# Substitutions in a minibinder against a Bacteroidota polyketide cyclase family protein

The target was a Bacteroidota protein annotated as "polyketide cyclase / dehydrase and lipid transport".

Target sequence: MAERSKCLAGIKMTTYESQIKSINASAEAIFNNLSDLEKLRPVVEQVHDDRIKDINITSDSIYCTIDPIGEIGVKMIETEAFKTIKFASEKSPIEFNMWIQLVEKSENDTRMKLTIKADVPLMFKMMLSEPLSKGIDILAENLSKLPY

Starting binder: SSPSEEMEALQARFKALLVAAGYPSNMMDELEKMDEKEALAKIKEMLKTPEIREVFDEMLKHYIRHHMGGLFGFHFVFGDALAN

Predicted starting complex, target first:
């Protein structure tokens, strides 16, 4: 048997998707607001958790330090105009990717879904899957409420 | 000791407890070969043994502290900030 020192942790890329949100805006309006992370600054400035420090936002990245874990960040790595915005983790102890997918139904009616793929140890999956799924639903809900 | 050495020590204790409870010494390798649903059901069964559950909880705490807490904290905090 080949040595598999990581198999006790059983790391596997796992996909979590949000519920689909309906937004009363065009896909273009949503995309333009979400593909420039500086526009999320008002949301980020409302964070009142002592564990989260040193929040730094650029047009294509968000970084912060979360006590006691350390630095975590996401950076925009790909876009497909008016359809998809893809982020990758940076400085994170685990690797994950996140997508925002948009499907315009009409000029004022767009469907949005978030997807996260993350390394989740199989052993911990049943303990972590619900929090991760709930978290992505909360993020999608909050993004759907932004003024576009 | 380093966080990776601490996790390796916990993993060694976990394996030893599995063997003491009558599971094969290669149980973790077998779990990797199972389909996901079957493997998770097996892990749930293993965790019914208190000594095994105790080490598992230590491993989970260590994992969250050193690998996952930032992502969970970020998403839950932002959710609370925007919910009314």
């Amino acid at each position: 048997m080949a040595e598999r020192s990581k198999c006790l942790a059983g790391i596997k890329m796992t996909t979590y998707e949000s519920q689909i949100k309906s937004i009363n805006a065009s896909a273009e309006a949503i995309f333009n607001n979400l593909s420039d992370l500086e526009k999320l600054r008002p949301v980020v400035e409302q964070v009142h958790d002592d564990r989260i420090k040193d929040i730094n936002i650029t047009s294509d990245s968000i970084y912060c330090t979360i006590d006691p874990i350390g630095e975590i960040g996401v950076k925009m790595i790909e876009t497909e105009a008016f359809k998809t915005i893809k982020f990758a983790s940076e400085k994170s102890p685990i690797e994950f990717n996140m997508w925002i997918q948009l499907v315009e139904k009409s000029e004022n009616d767009t469907r949005m879904k978030l997807t996260i793929k993350a390394d989740v140890p199989l052993m911990f999956k049943m303990m972590l899957s619900e929090p991760l799924s709930k978290g992505i639903d909360i993020l999608a809900e909050n993004l759907s409420k932004l003024p576009y | 000791s380093s966080p990776s050495e601490e996790m390796e020590a916990l993993q060694a204790r976990f394996k030893a407890l599995l063997v003491a409870a009558g599971y094969p010494s290669n149980m973790m390798d077998e779990l990797e070969k199972m389909d996901e649903k079957e493997a998770l059901a097996k892990i749930k069964e293993m965790l019914k043994t208190p000594e095994i559950r105790e080490v598992f909880d230590e491993m989970l705490k260590h994992y969250i502290r050193h690998h996952m807490g930032g992502l969970f904290g970020f998403h839950f905090v932002f959710g609370d900030a925007l919910a009314n």

None of these binders was made or assayed, so all structures and binding effects are predictions.

## Leucine 31 to phenylalanine, phenylalanine 56 to leucine

In the starting binder, Leu31 in helix 2 had no steady target contact, while Phe56 in helix 4 rested against target Met123, Phe124 and Met127. The mutant came out behind in the prediction and could not be placed reliably. Leucine may have covered that hydrophobic patch less well than a ring.

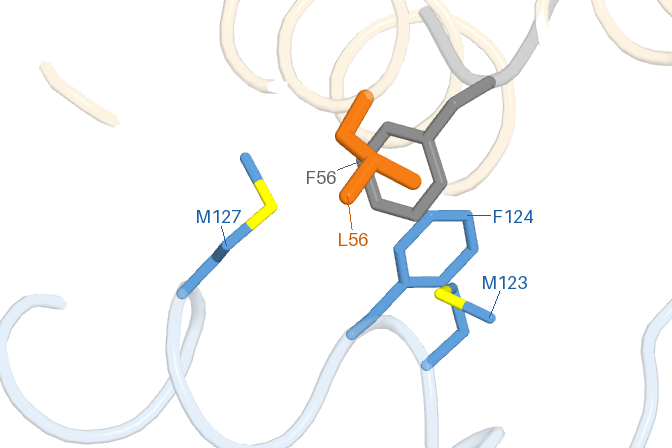
Phenylalanine 56 to leucine, with the old side chain gray, the new one orange, and target Met123, Phe124 and Met127 blue. Each close-up shows one of several predicted models, with close polar atoms joined by dashes; the text counts only contacts that most of the models share.

## Lysine 33 to leucine, isoleucine 43 to alanine

Binder Lys33 lacked a regular partner, and Ile43 in helix 3 touched target Met123. The prediction put this pair behind the start. No dependable pose emerged, but alanine was plausibly too short to reach the methionine.

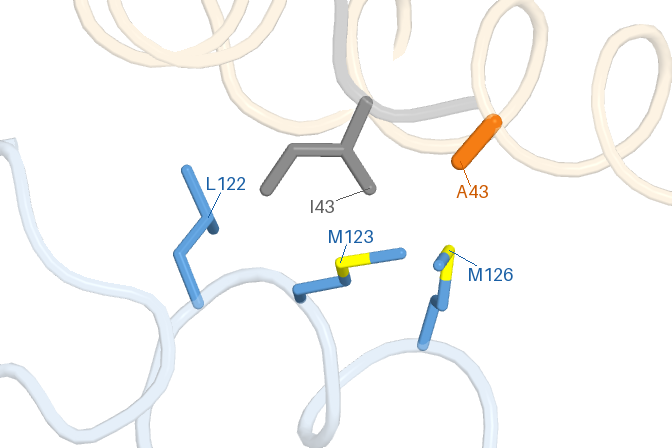
Isoleucine 43 to alanine, beside target Leu122, Met123 and Met126.

## Phenylalanine 14 to valine, phenylalanine 72 to valine

Binder Phe14 in helix 1 met target Met123, and Phe72 in helix 4 covered target Leu128, Pro131 and Leu132. This mutant finished behind the start, with an uncertain pose. Lost bulk or valine's poor fit in helices could have been responsible.

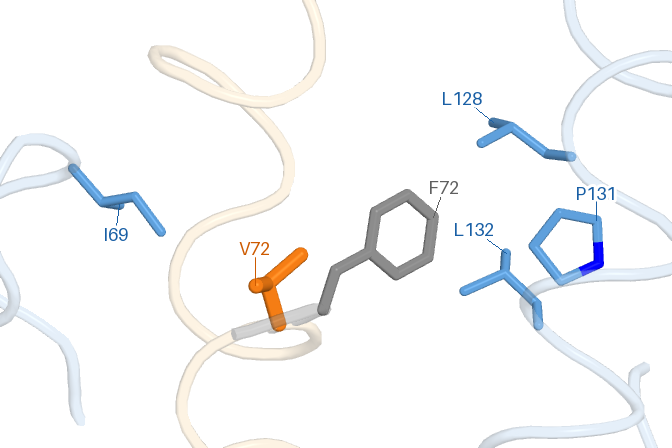
Phenylalanine 72 to valine, near target Leu128, Pro131 and Leu132.

## Lysine 33 to glutamine, phenylalanine 72 to methionine

These substitutions replaced the binder's noncontacting Lys33 and its ring over target Leu128, Pro131 and Leu132. The result was about level with the start, which remained the running best. Neither new residue held a steady contact, suggesting that the Phe72 contacts were dispensable here.

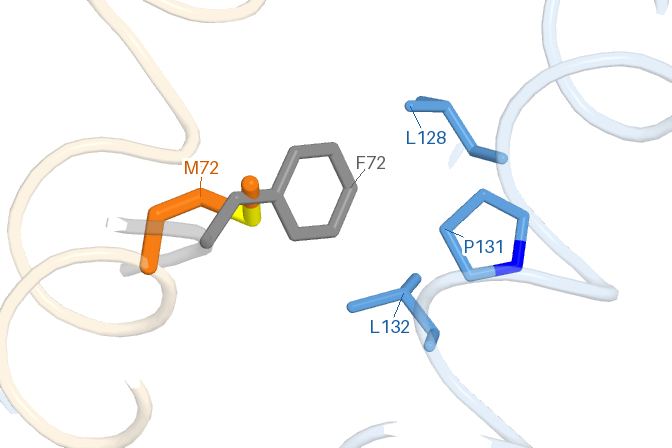
Phenylalanine 72 to methionine, with target Leu128, Pro131 and Leu132.

## Phenylalanine 56 to tyrosine, histidine 67 to glutamine

In helix 4, Phe56 lay on target Met123, Phe124 and Met127, and His67 on target Pro93. The mutant came out ahead in the prediction and became the running best, carrying both substitutions forward.

Tyr56 kept the ring's contacts and added a hydrogen bond to the backbone of target Met123, although binder Met59 lost touch with that residue. Gln67 only grazed target Pro93 and Ile94. The hydrogen bond seemed the likelier benefit, but neither substitution was tried alone.

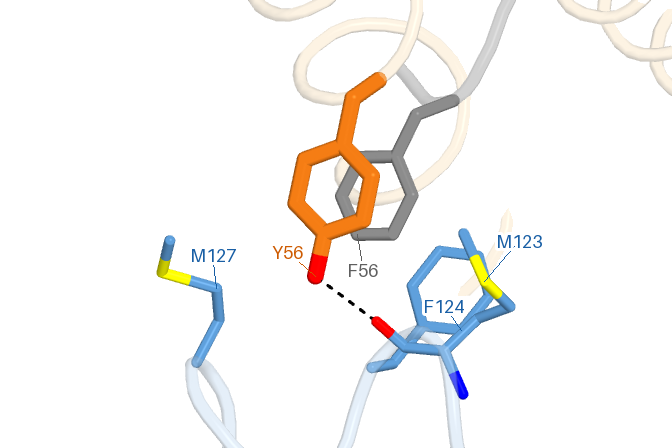
Phenylalanine 56 to tyrosine, against target Met123, Phe124 and Met127.

## Glutamine 67 to valine, phenylalanine 74 to asparagine

Binder Gln67 skimmed target Pro93 and Ile94, while Phe74, further along helix 4, contacted target Val74. The pair fell behind the running best. In a shifted pose, Val67 settled onto target Pro93 and Ile94, Asn74 merely brushed target Arg51, and the binder's tail lost contacts with target Ile52 and Asn142. Making position 74 polar may have cost more than valine offered.

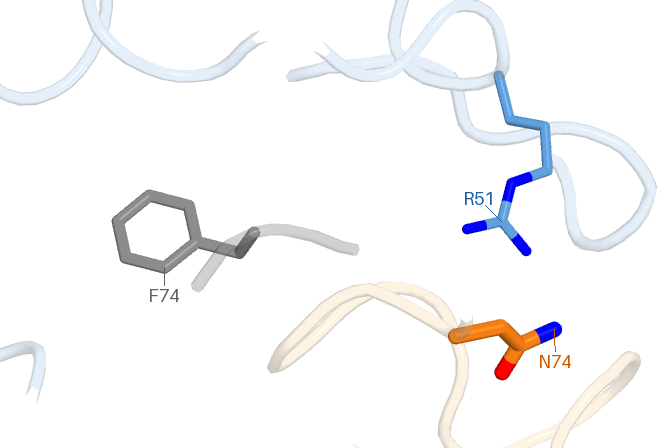
Phenylalanine 74 to asparagine near target Arg51, with the old binder overlaid on the new pose.

## Tyrosine 56 to phenylalanine, glycine 69 to aspartate

Binder Tyr56 supplied the hydrogen bond to target Met123, and Gly69 in helix 4 lightly touched target Ile69. This mutant landed far behind the running best, without a trustworthy pose. Phenylalanine lacks the bonding hydroxyl, and aspartate may also have pushed a charge against nonpolar surface.

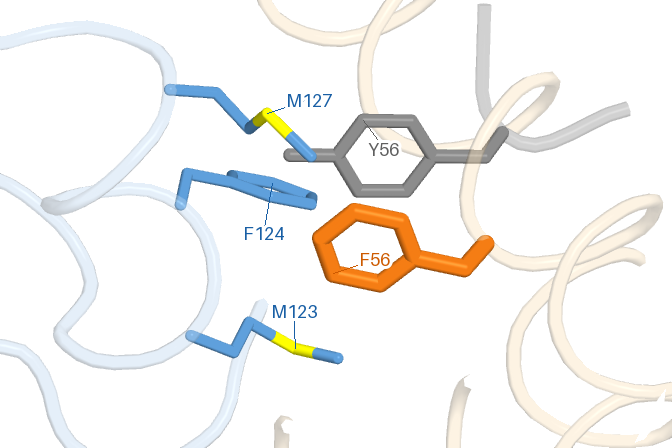
Tyrosine 56 to phenylalanine, beside target Met123, Phe124 and Met127.

## Methionine 59 to isoleucine, isoleucine 64 to methionine

From helix 4, Met59 reached target Phe124 and Ile64 reached target Leu128. The swap came out behind in the prediction and left the pose unresolved. Both positions stayed hydrophobic, so side-chain shape probably mattered.

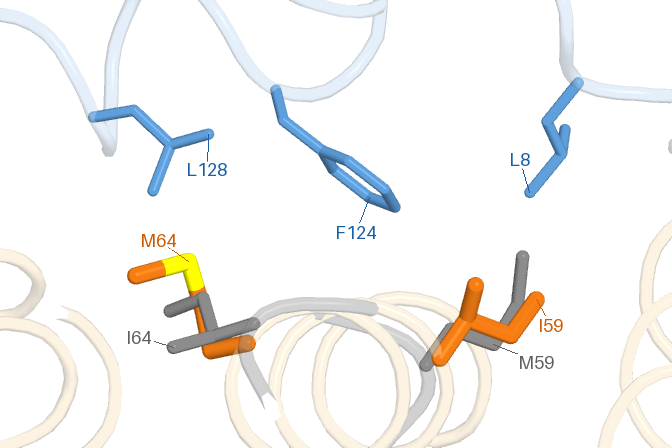
Methionine 59 to isoleucine and isoleucine 64 to methionine, with target Leu8, Phe124 and Leu128.

## Glutamate 36 to serine, phenylalanine 74 to glycine

Binder Glu36 in helix 3 formed a salt bridge with target Lys125, and Phe74 leaned on target Val74. The prediction left this mutant far behind, with no reliable placement. Serine could not replace the charge, and glycine removed a ring while perhaps loosening the helix. Either could have hurt.

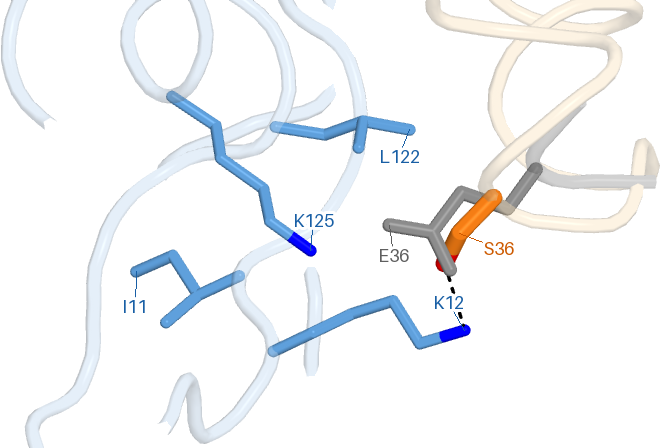
Glutamate 36 to serine, near target Lys12, Leu122 and Lys125.

## Leucine 40 to isoleucine, isoleucine 43 to lysine

Both helix 3 residues touched target Leu122, and Ile43 also met target Met123. Together the substitutions came out far behind. The complex was too uncertain to inspect, but burying lysine against those greasy side chains would probably be costly.

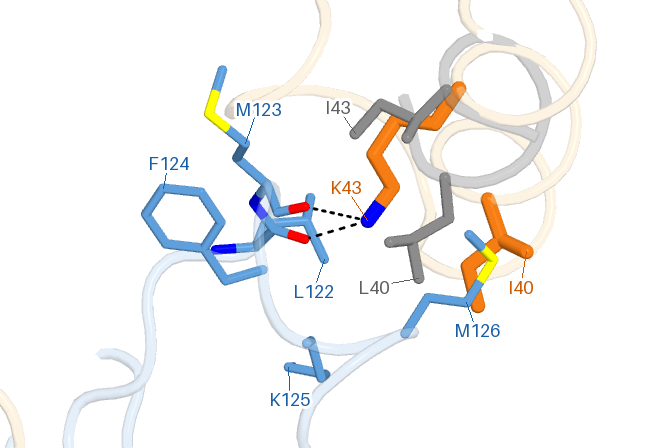
Leucine 40 to isoleucine and isoleucine 43 to lysine, facing target Leu122, Met123 and Met126.

## Alanine 39 to lysine, leucine 60 to valine

Binder Ala39 in helix 3 sat against target Leu122, and Leu60 in helix 4 against target Phe124, Met127 and Leu128. This mutant trailed far behind the running best and gave no convincing pose. Lysine may have crowded a tight spot, or valine may have left a gap.

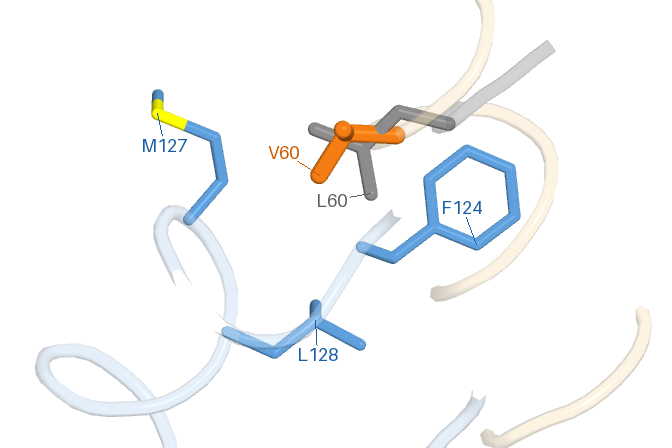
Leucine 60 to valine, among target Phe124, Met127 and Leu128.

## Phenylalanine 74 to leucine, histidine 75 to leucine

Binder Phe74 contacted target Val74, while its neighbour His75 lay against target Ile116 and Leu139. In the prediction this pair came out far ahead, and both leucines passed into the new running best.

Leu74 met target Phe96, and Leu75 nestled against target Ile116, Gly135 and Ile136. Binder Phe76 gained target Lys134 and Ile138, although Met68 lost target Leu128. Leucine probably suited this nonpolar surface better than polar histidine, but the two contributions were not separated.

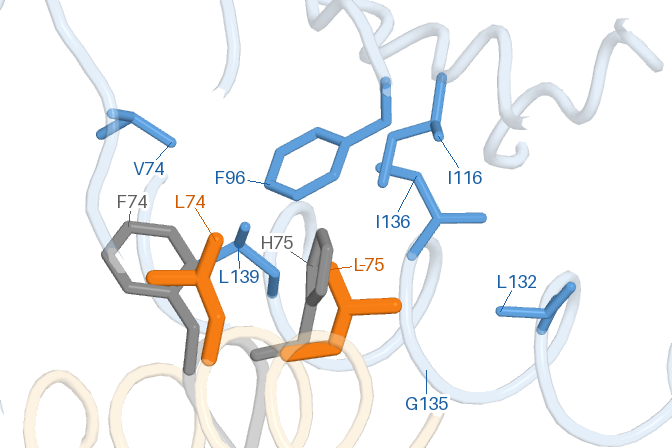
Phenylalanine 74 to leucine and histidine 75 to leucine, with target Val74, Phe96, Ile116, Gly135 and Ile136.

## Glycine 70 to valine, leucine 75 to tyrosine

Binder Gly70 in helix 4 grazed target Ile66, Ile69 and Ile72, and Leu75 touched target Ile116, Gly135 and Ile136. The mutant ended far behind the new running best. The pose moved, with Val70 reaching target Ile72, Ser92 and Phe96 and Tyr75 keeping only target Gly135. Despite gains elsewhere, binder Phe76 lost target Lys134, Gly135 and Ile138. The added bulk may have displaced the helix.

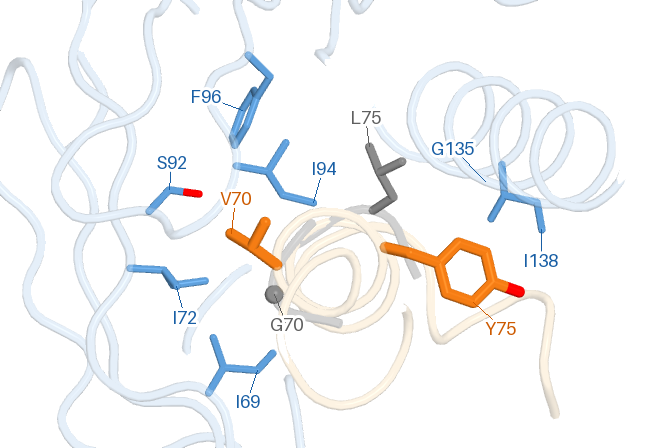
Glycine 70 to valine and leucine 75 to tyrosine, near target Ile72, Ser92, Phe96 and Gly135.

## Glutamine 11 to glutamate, isoleucine 64 to valine

Binder Gln11 in helix 1 touched target Cys7, and Ile64 touched target Leu128. The prediction was roughly a tie, and neither substitution was kept. Glu11 retained its partner while Val64 scarcely reached its own, so both positions appeared to tolerate modest changes.

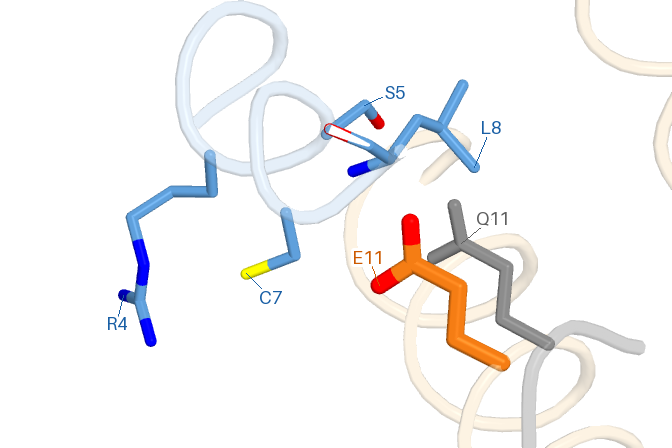
Glutamine 11 to glutamate, beside target Arg4, Ser5, Cys7 and Leu8.

## Methionine 68 to glutamate, leucine 75 to valine

In helix 4, Met68 rested on target Ile94 and Leu132, and Leu75 on target Ile116, Gly135 and Ile136. This combination came out far behind. Glu68 lost target Leu132, Val75 lost target Ile116, and binder Phe76 and Phe78 lost target Lys134 and Ile62, respectively. A charge in nonpolar surroundings, a shorter side chain, or both could explain it.

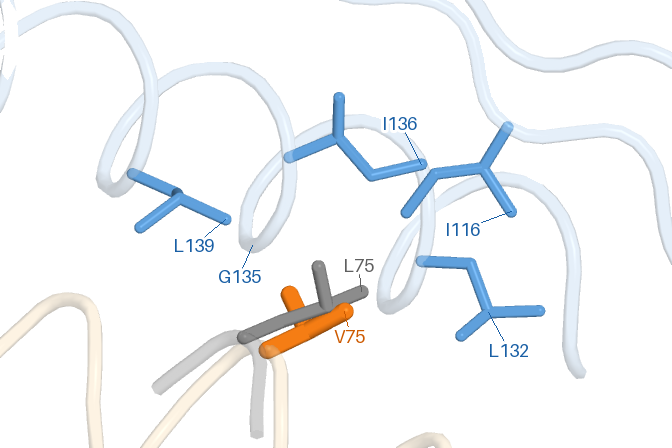
Leucine 75 to valine, with target Ile116, Gly135 and Ile136.

## Glutamate 32 to alanine, methionine 68 to arginine

Binder Glu32 in helix 2 brushed target Ala9 and Gly10, while Met68 contacted target Ile94 and Leu132. The prediction placed the mutant far behind the running best. Ala32 settled against target Ala9, but Arg68 gave up methionine's contacts and lay near target Arg51. Lost packing and repulsion between positive charges were the likely causes.

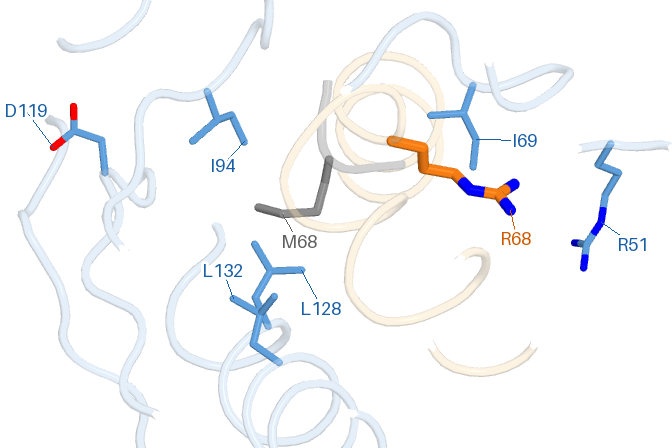
Methionine 68 to arginine, near target Arg51, Ile94 and Leu132.

## The final design and what the target favored

The best design came out far ahead of the start in the prediction, with a confidently modelled interface. It combined phenylalanine 56 to tyrosine, histidine 67 to glutamine, phenylalanine 74 to leucine and histidine 75 to leucine.

Final binder: SSPSEEMEALQARFKALLVAAGYPSNMMDELEKMDEKEALAKIKEMLKTPEIREVYDEMLKHYIRHQMGGLFGLLFVFGDALAN

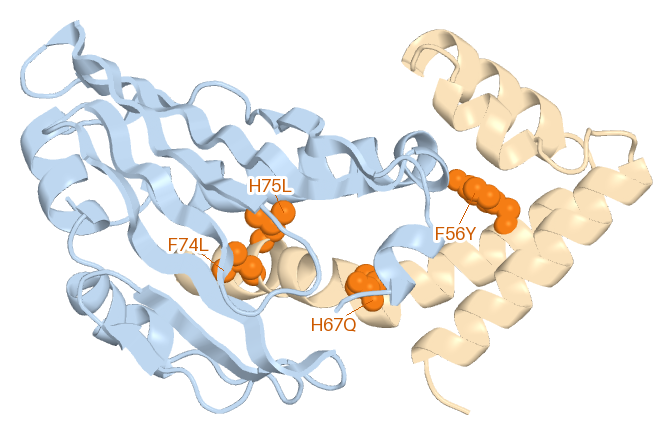
The final complex, with the target pale blue, the binder pale orange and the substituted side chains as orange spheres.

Because substitutions came in pairs, preferences at single positions remain inferences. The predictions favored a largely hydrophobic interface carried by binder helices 3 and 4. Against target Leu122 through Leu128, that meant nonpolar side chains at binder positions 39, 40, 43, 59 and 60, alongside the untested Tyr63. It also meant a tyrosine at 56 to reach the target backbone, and an acid at 36 opposite target Lys125.

Further along the binder, the predictions favored methionine at 68 and leucines at 74 and 75, facing target Ile94, Phe96, Ile116 and Leu132 through Ile136. They went against mutants that put charges at binder positions 39, 43, 68 or 69, shortened 43 or 60, placed asparagine or glycine at 74, enlarged Gly70, or replaced Leu75 with the smaller valine or bulkier tyrosine.